# Shaping a nanobody against an Hpt domain

The target is an Hpt domain-containing protein from Telluribacter, and this sequence may be just one domain of it. The site is mostly helical, spanning residues from I14 to I37 and K62 to M69, plus E76. The binder is a 114-residue nanobody.

Target: MVPIQFPDALDNTILQELYADDVNYATLMFELFLSEIVPQVYELKQVAEQQNWPLFRQISHKIKPTFGMVGITQMEHWFDKLEAAQDLQSATEIIDVVHTKLAQVLPVIHSAHTHLKSLQDEN

Starting nanobody: QVQLVESGGGLVQAEGSLRLSCLVSGDISGALGIGWYRQAPGKQREFVARIALWSFLDYADSVRGRFTISKDNSKKTLYLQMGSLQPEDTAVYYCRLELYRAYWGQGTQVTVSS

The predicted pose of the binder on its target:
Amino acid sequence: MVPIQFPDALDNTILQELYADDVNYATLMFELFLSEIVPQVYELKQVAEQQNWPLFRQISHKIKPTFGMVGITQMEHWFDKLEAAQDLQSATEIIDVVHTKLAQVLPVIHSAHTHLKSLQDEN
Amino acid sequence: QVQLVESGGGLVQAEGSLRLSCLVSGDISGALGIGWYRQAPGKQREFVARIALWSFLDYADSVRGRFTISKDNSKKTLYLQMGSLQPEDTAVYYCRLELYRAYWGQGTQVTVSS
């Protein structure tokens, strides 16, 4: 049994605990992060502009733990701040930080997902 | 601390049905999903079914169409409804929770006789 190798930029301790050698599960979870979580992070700005604070907090709370599924461990701090935001200015400032950090890591996530799919195809 | 307690196993005839339960206790804030695995004697533990991100269902091919995973949040309980059981389904069934790490229950024995 060969452990899955993930990019060094991701938290490999968490990823090994979650997935070990289960390529199919890791692939599913990286795919779900890209298809289901990333769009919701980008939706937060529109929700804040609509001043729908109950929905804003609901989305922030829901997606806060999901960064761990792809080995990103420092985003929860920013999502705690998003859950506590009470006005548009503060929410927008934190959202801009979150968007910048997500944009920086997305290429690494895509690379990991592509590698996982190649491992699935090799059986 | 997080604890998982499986129940509902037993002896059942082929083509029969059984429902497994997994009672979840403790703080599971941040959990990414929950599922069932099984281990037959002399074999490695294998995936059966899971709820990823608490809403996305995934099944092993060998059980798709026969088993149904579900949850009841008010009872903090995960279920596995197993139908059309075959002797090959004989195993210890384990509940597994995905948080920052995997948590496992102690398992419940399912035995399917011919």
């Amino acid at each position: 049994m060969v452990p899955i190798q993930f990019p060094d930029a991701l938290d490999n301790t968490i990823l090994q605990e979650l997935y070990a050698d289960d390529v199919n599960y890791a692939t599913l979870m990286f795919e779900l992060f890209l298809s289901e979580i990333v769009p919701q992070v980008y939706e937060l700005k529109q929700v804040a502009e609509q001043q729908n604070w109950p929905l804003f907090r609901q989305i922030s709370h829901k997606i806060k733990p999901t960064f761990g599924m792809v080995g990103i461990t420092q985003m929860e701090h920013w999502f705690d701040k998003l859950e506590a935001a009470q006005d548009l200015q503060s929410a927008t400032e934190i959202i801009d930080v979150v968007h910048t950090k997500l944009a920086q890591v997305l290429p690494v996530i895509h690379s990991a997902h592509t590698h996982l799919k190649s491992l699935q195809d090799e059986n | 601390q997080v604890q998982l307690v499986e129940s509902g196993g037993g002896l059942v005839q082929a083509e029969g049905s059984l429902r497994l339960s997994c009672l979840v206790s403790g703080d599971i804030s941040g959990a990414l999903g929950i599922g069932w695995y099984r281990q037959a004697p002399g074999k490695q533990r294998e995936f059966v079914a899971r709820i990823a991100l608490w809403s996305f269902l995934d099944y092993a091919d060998s059980v798709r169409g026969r088993f149904t995973i579900s949850k009841d949040n008010s009872k903090k309980t995960l279920y596995l409804q197993m139908g059309s059981l075959q002797p090959e389904d004989t195993a210890v069934y384990y509940c597994r929770l995905e948080l920052y790490r995997a948590y496992w229950g102690q398992g419940t024995q399912v035995t399917v006789s011919s």

Numbering runs sequentially along each chain, not by an antibody scheme. All structures and binding changes here are computed, not measured in the lab. Each step mutates the running best and is compared with it.

## The CDR loops at the target's L18 and L32

Is F56T/L99M predicted to strengthen or weaken binding? To weaken it sharply. In CDR2, F56 rests against the target's L32 and E36, while L99 in CDR3 only grazes the target's L18. The model cannot place the mutant reliably, so there are no new contacts to read.

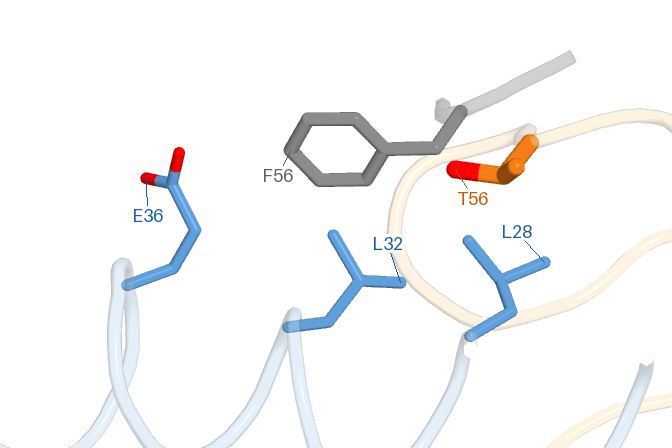
F56T near the target's L28, L32 and E36, with the old side chain in gray, the new one in orange and target residues in blue. Throughout, dashed lines are the polar contacts of just the one model drawn; the text goes by what most predictions agree on, which may be fewer bonds.

Does L99M alone strengthen or weaken the modelled complex? It weakens it. Methionine skims the target's L18 just as leucine does. Elsewhere, the binder's A102 gains a backbone hydrogen bond to the target's E17, and the binder's L32 loses L18. The drop is smaller than with the pair, suggesting that F56T adds harm of its own.

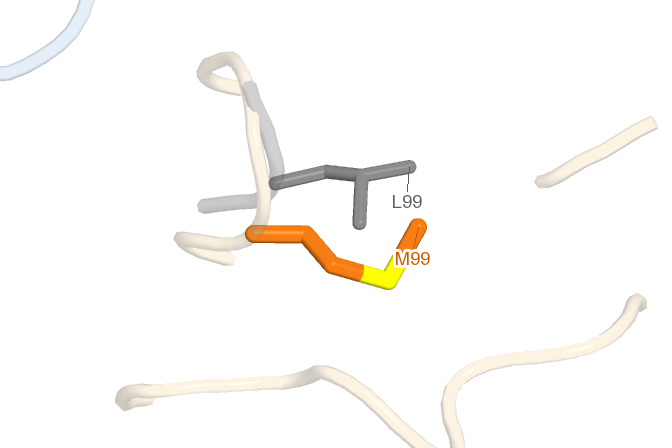
L99M, with no target residue close enough to draw.

What does L32Q/F56H do to the predicted strength of the complex? It lowers it greatly, and the binding mode becomes uncertain. The binder's L32, in CDR1, starts against the target's L18 and M69. Both mutations put polar groups into largely greasy contacts, a plausible cost, though neither can be blamed alone.

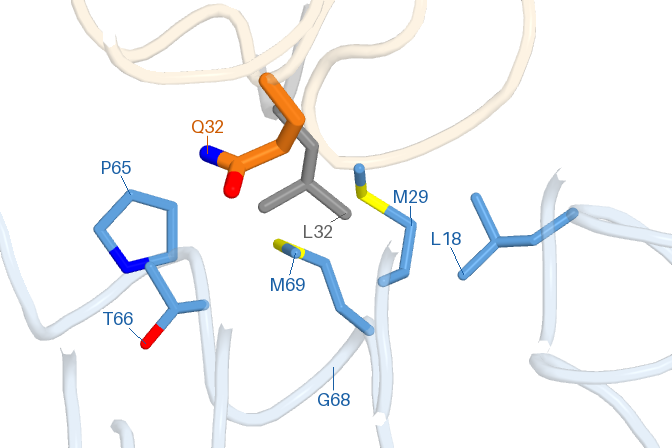
L32Q near the target's L18, M29, T66 and M69.

## Around the target's Y25

Is E98D predicted to tighten or loosen binding? To tighten it considerably, making this the running best. Both acids, in CDR3, touch the target's L18 and Y25 and hydrogen-bond to Y25. The binder's Y100 settles against the target's E76, while its L32 leaves L18. Aspartate is one carbon shorter and may hold the same bond with less floppiness, but the contacts hardly explain so large a gain.

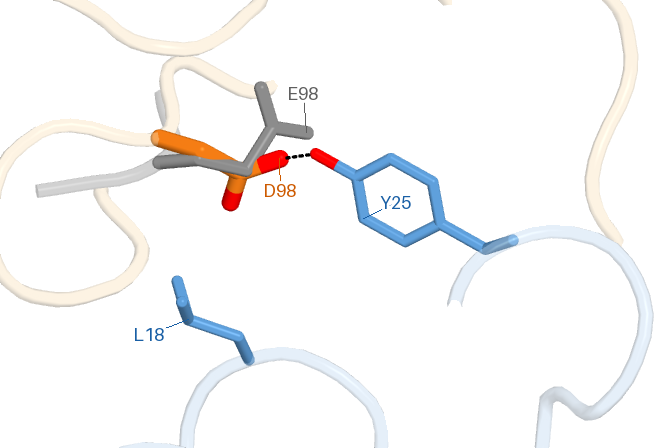
E98D beside the target's L18 and Y25.

Does A52V strengthen or weaken the computed complex? It strengthens it and is carried forward. The CDR2 alanine scarcely reaches the target's L28, M29 and L32, whereas valine sits against Y25 and M29. Its two extra methyl groups probably fill a hydrophobic gap.

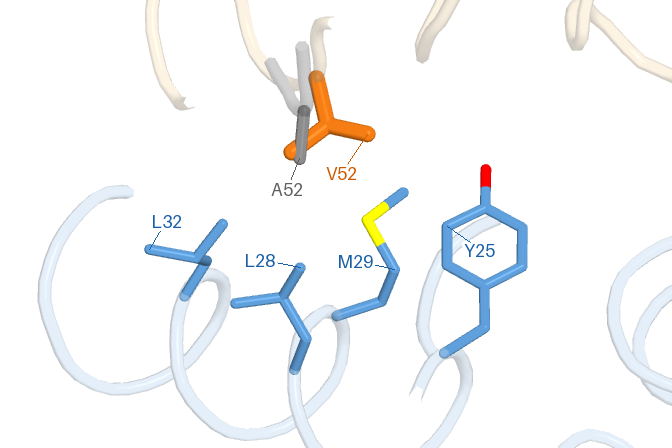
A52V among the target's Y25, L28, M29 and L32.

What does R96V do to predicted binding? It weakens it. The CDR3 arginine hydrogen-bonds to the backbone of the target's L18. Valine is short, has no side-chain donor and makes no lasting contact. The backbone bond from the binder's A102 to the target's E17 also disappears.

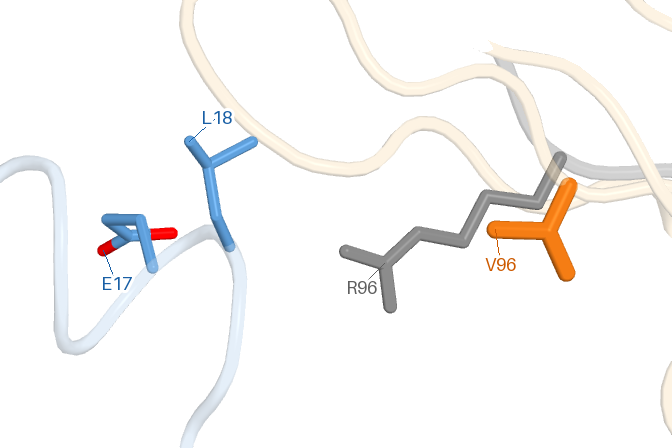
R96V near the target's E17 and L18.

## From the target's T66 and M69 across to E17

Is W54G/Y100N expected to help or hurt binding? Neither, and the running best stands. Glycine gives up the contacts of CDR2's W54 with the target's K62 and T66. In CDR3, Y100 only brushes the target's I14 in this model, as does asparagine. New contacts, from the binder's L32 to the target's M29 and from V52 to the target's L32, may compensate, although V52 loses Y25.

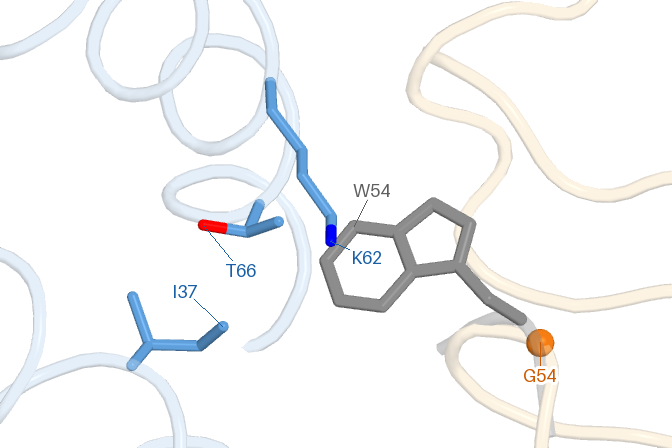
W54G near the target's I37, K62 and T66.

Does L32H strengthen or weaken the modelled complex? It does neither and is not kept. Histidine retains leucine's contacts with the target's T66 and M69 and adds M29. Other contacts come and go, with the binder's L99 reaching the target's P65 and F56 leaving E36. Evidently this position can accept some polarity.

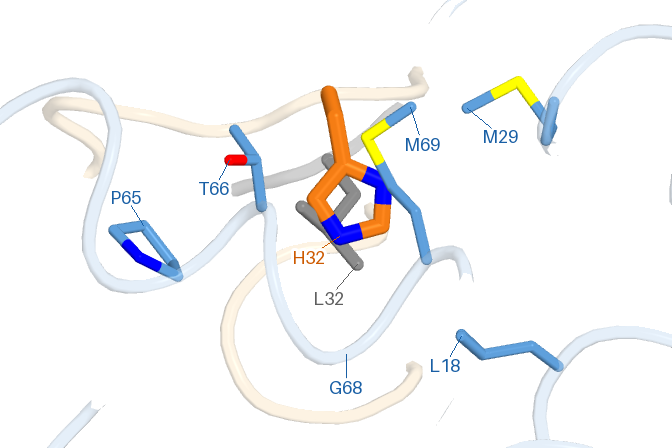
L32H near the target's M29, T66 and M69.

What does L32A/A102L do to predicted affinity? It raises it, and both mutations join the running best. In CDR3, position 102 trades a backbone hydrogen bond to the target's E17 for side-chain contact with E17 and L18. The smaller A32 keeps the target's M69 but loses T66. Meanwhile, the binder's V52 gains the target's L28 and L32, and L53 shifts from M69 to M29. Covering L18 and seating CDR2 more snugly could both help, but the credit cannot be divided.

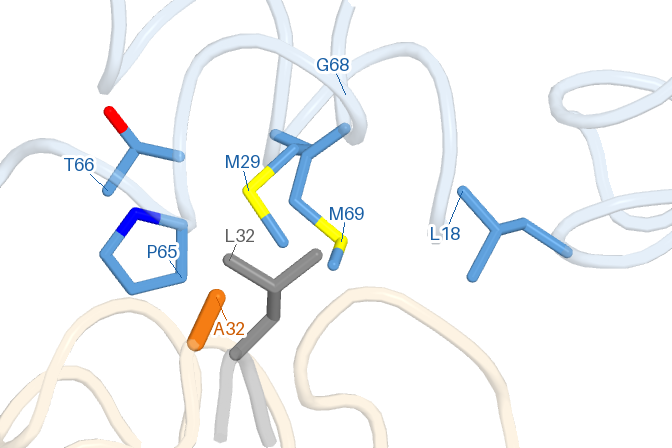
L32A near the target's M29, T66 and M69.

## CDR2 and CDR3 across the helical face

Is F56Y/D98G predicted to strengthen or weaken binding? To weaken it a great deal. Tyrosine keeps the target's L32 and exchanges E36 for L28. Glycine loses aspartate's hydrogen bond to the target's Y25 and most of its contact with L18 and M69. The binder's Y100 also leaves the target's K64 and P65, though it gains a hydrogen bond to E76. Losing the Y25 bond is a likely cause, but F56Y may contribute.

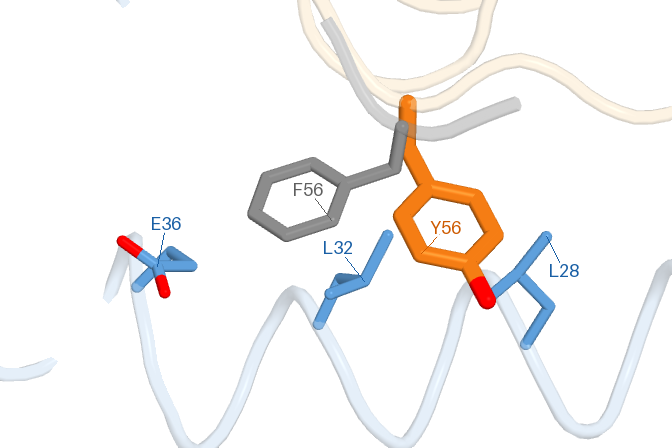
F56Y beside the target's L28, L32 and E36.

Does V52W strengthen or weaken the computed complex? It weakens it severely, leaving no dependable binding mode. Valine nestles among the target's Y25, L28, M29 and L32. Tryptophan is hydrophobic too, but presumably far too large for that space.

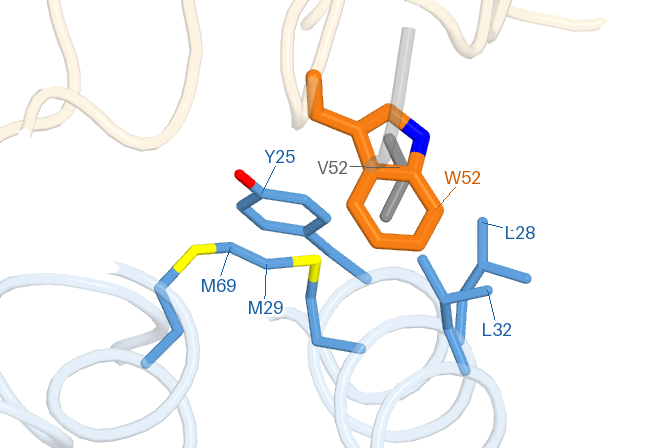
V52W among the target's Y25, L28, M29, L32 and M69.

What does Y100S do to the predicted strength of the complex? It reduces it. The tyrosine now lies against the target's K64, P65 and E76, while serine only just reaches the last two. The ring seems to provide useful surface here. The earlier neutral Y100N came paired with W54G, in a design where the ring made little contact.

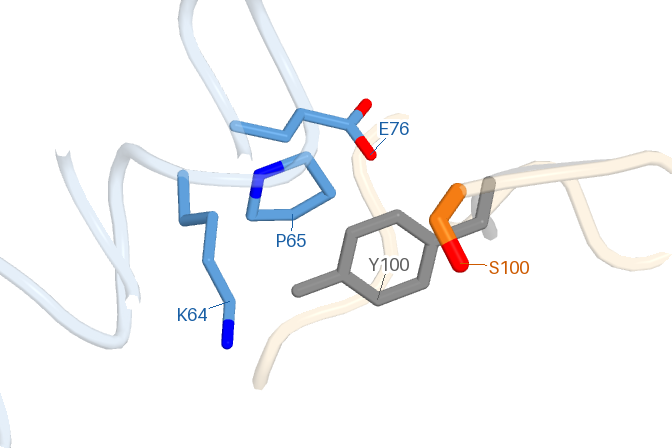
Y100S near the target's K64, P65 and E76.

Is the reversion V52A expected to tighten or loosen binding? To loosen it markedly. Alanine loses the target's Y25 and makes only glancing contact with L28, M29 and L32. Together with the tryptophan result, this points to a pocket that wants filling but has limited room.

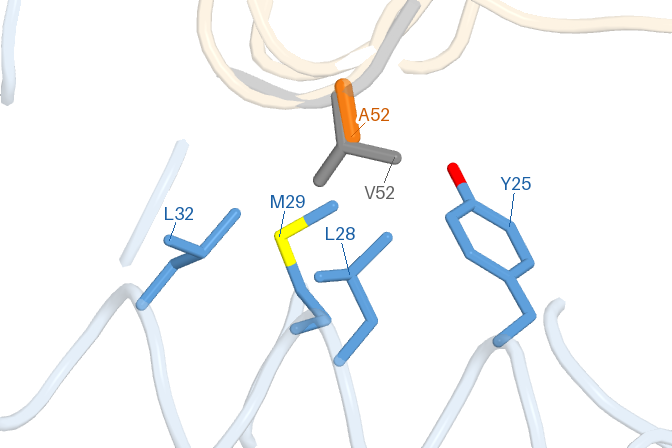
V52A among the target's Y25, L28, M29 and L32.

Does D98V/L102W strengthen or weaken the modelled complex? It weakens it greatly. Valine still meets the target's L18 and M69 but cannot hydrogen-bond to Y25, and tryptophan touches E17 and L18 as leucine does. The binder's V52 loses the target's M29, and L99 loses P65. The missing Y25 bond echoes D98G, though tryptophan's bulk may also matter.

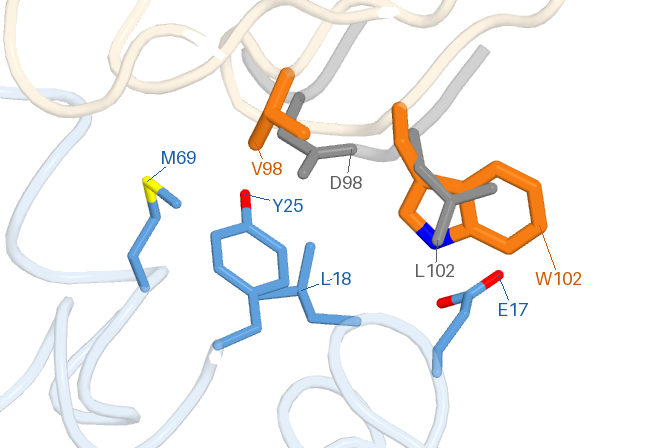
D98V/L102W near the target's E17, L18, Y25 and M69.

## Near the target's P65, F33 and L18

What does G30A do to predicted binding? Nothing notable, so glycine stays. Either residue at this CDR1 position merely skirts the target's P65, and the added methyl apparently finds nothing to hold.

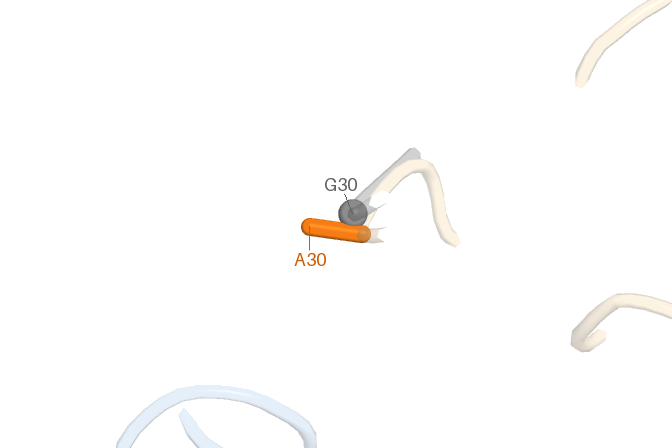
G30A, with no target residue close enough to draw.

Is L53M predicted to strengthen or weaken binding? Neither, and leucine is retained. In CDR2, methionine keeps the contacts with the target's M29, L32, I37 and T66 and adds F33, while the binder's A32 gains M29. But F56 loses the target's E36 and D58 loses L28, so the changes may cancel.

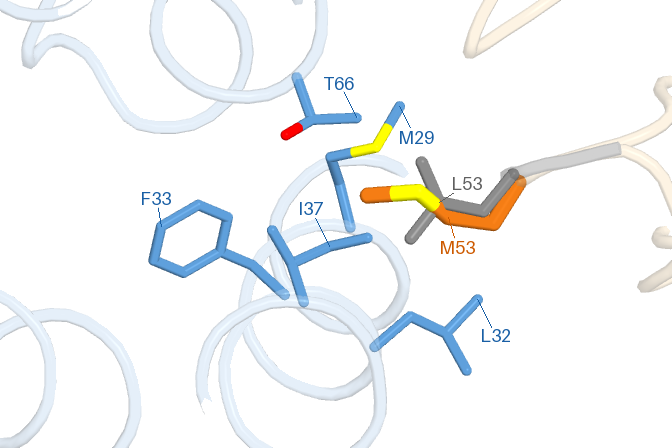
L53M among the target's M29, L32, F33, I37 and T66.

Does R96Y strengthen or weaken the computed complex? It weakens it substantially. Tyrosine swaps the hydrogen bond to the target's L18 backbone for one to Y25. The binder's A32 loses the target's M69, V52 loses L28, and L53 moves from M29 to M69. As with valine, the backbone bond is gone, and the rigid ring may also disturb the fit.

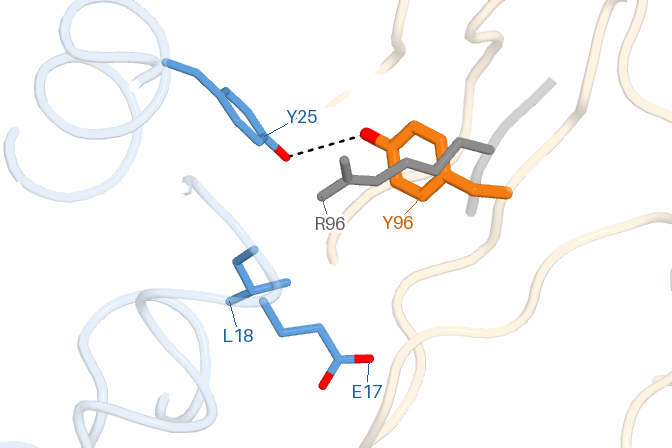
R96Y near the target's E17, L18 and Y25.

## What this target wants

The best design carries L32A/A52V/E98D/A102L. It is predicted to bind far more strongly than the starting nanobody, and its interface is modelled with confidence.

Final nanobody: QVQLVESGGGLVQAEGSLRLSCLVSGDISGAAGIGWYRQAPGKQREFVARIVLWSFLDYADSVRGRFTISKDNSKKTLYLQMGSLQPEDTAVYYCRLDLYRLYWGQGTQVTVSS

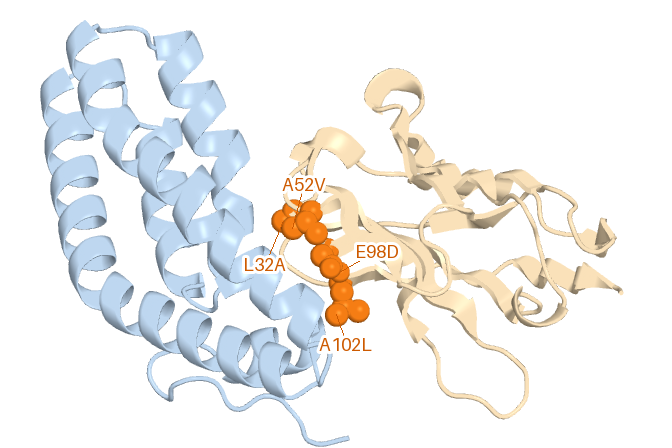
The final complex, with the target in pale blue, the binder in pale orange and side chains that differ from the start as orange spheres.

In CDR2, the predictions favor a hydrophobic cluster over the target's Y25, L28, M29, L32 and I37. Binder position 52 wants valine's size, with alanine too small and tryptophan too large, while 53 accepts leucine or methionine. F56 is prudent to keep, although it is only ever changed alongside another mutation. The binder's R50 forms a salt bridge with the target's D22 but goes untested.

In CDR3, they favor specific hydrogen bonds: arginine at 96 to the target's L18 backbone, and a short acid at 98 to its Y25. Around these, they prefer leucine to methionine at 99, and tyrosine to serine at 100, against the target's K64, P65 and E76. Leucine at 102 covers the target's E17 and L18, though its benefit is seen only together with L32A.

CDR1 looks more forgiving, tolerating alanine at 30 and histidine or alanine at 32. The changes to avoid, by these predictions, are underfilling or crowding position 52 and giving up the native hydrogen-bond partners of 96 and 98.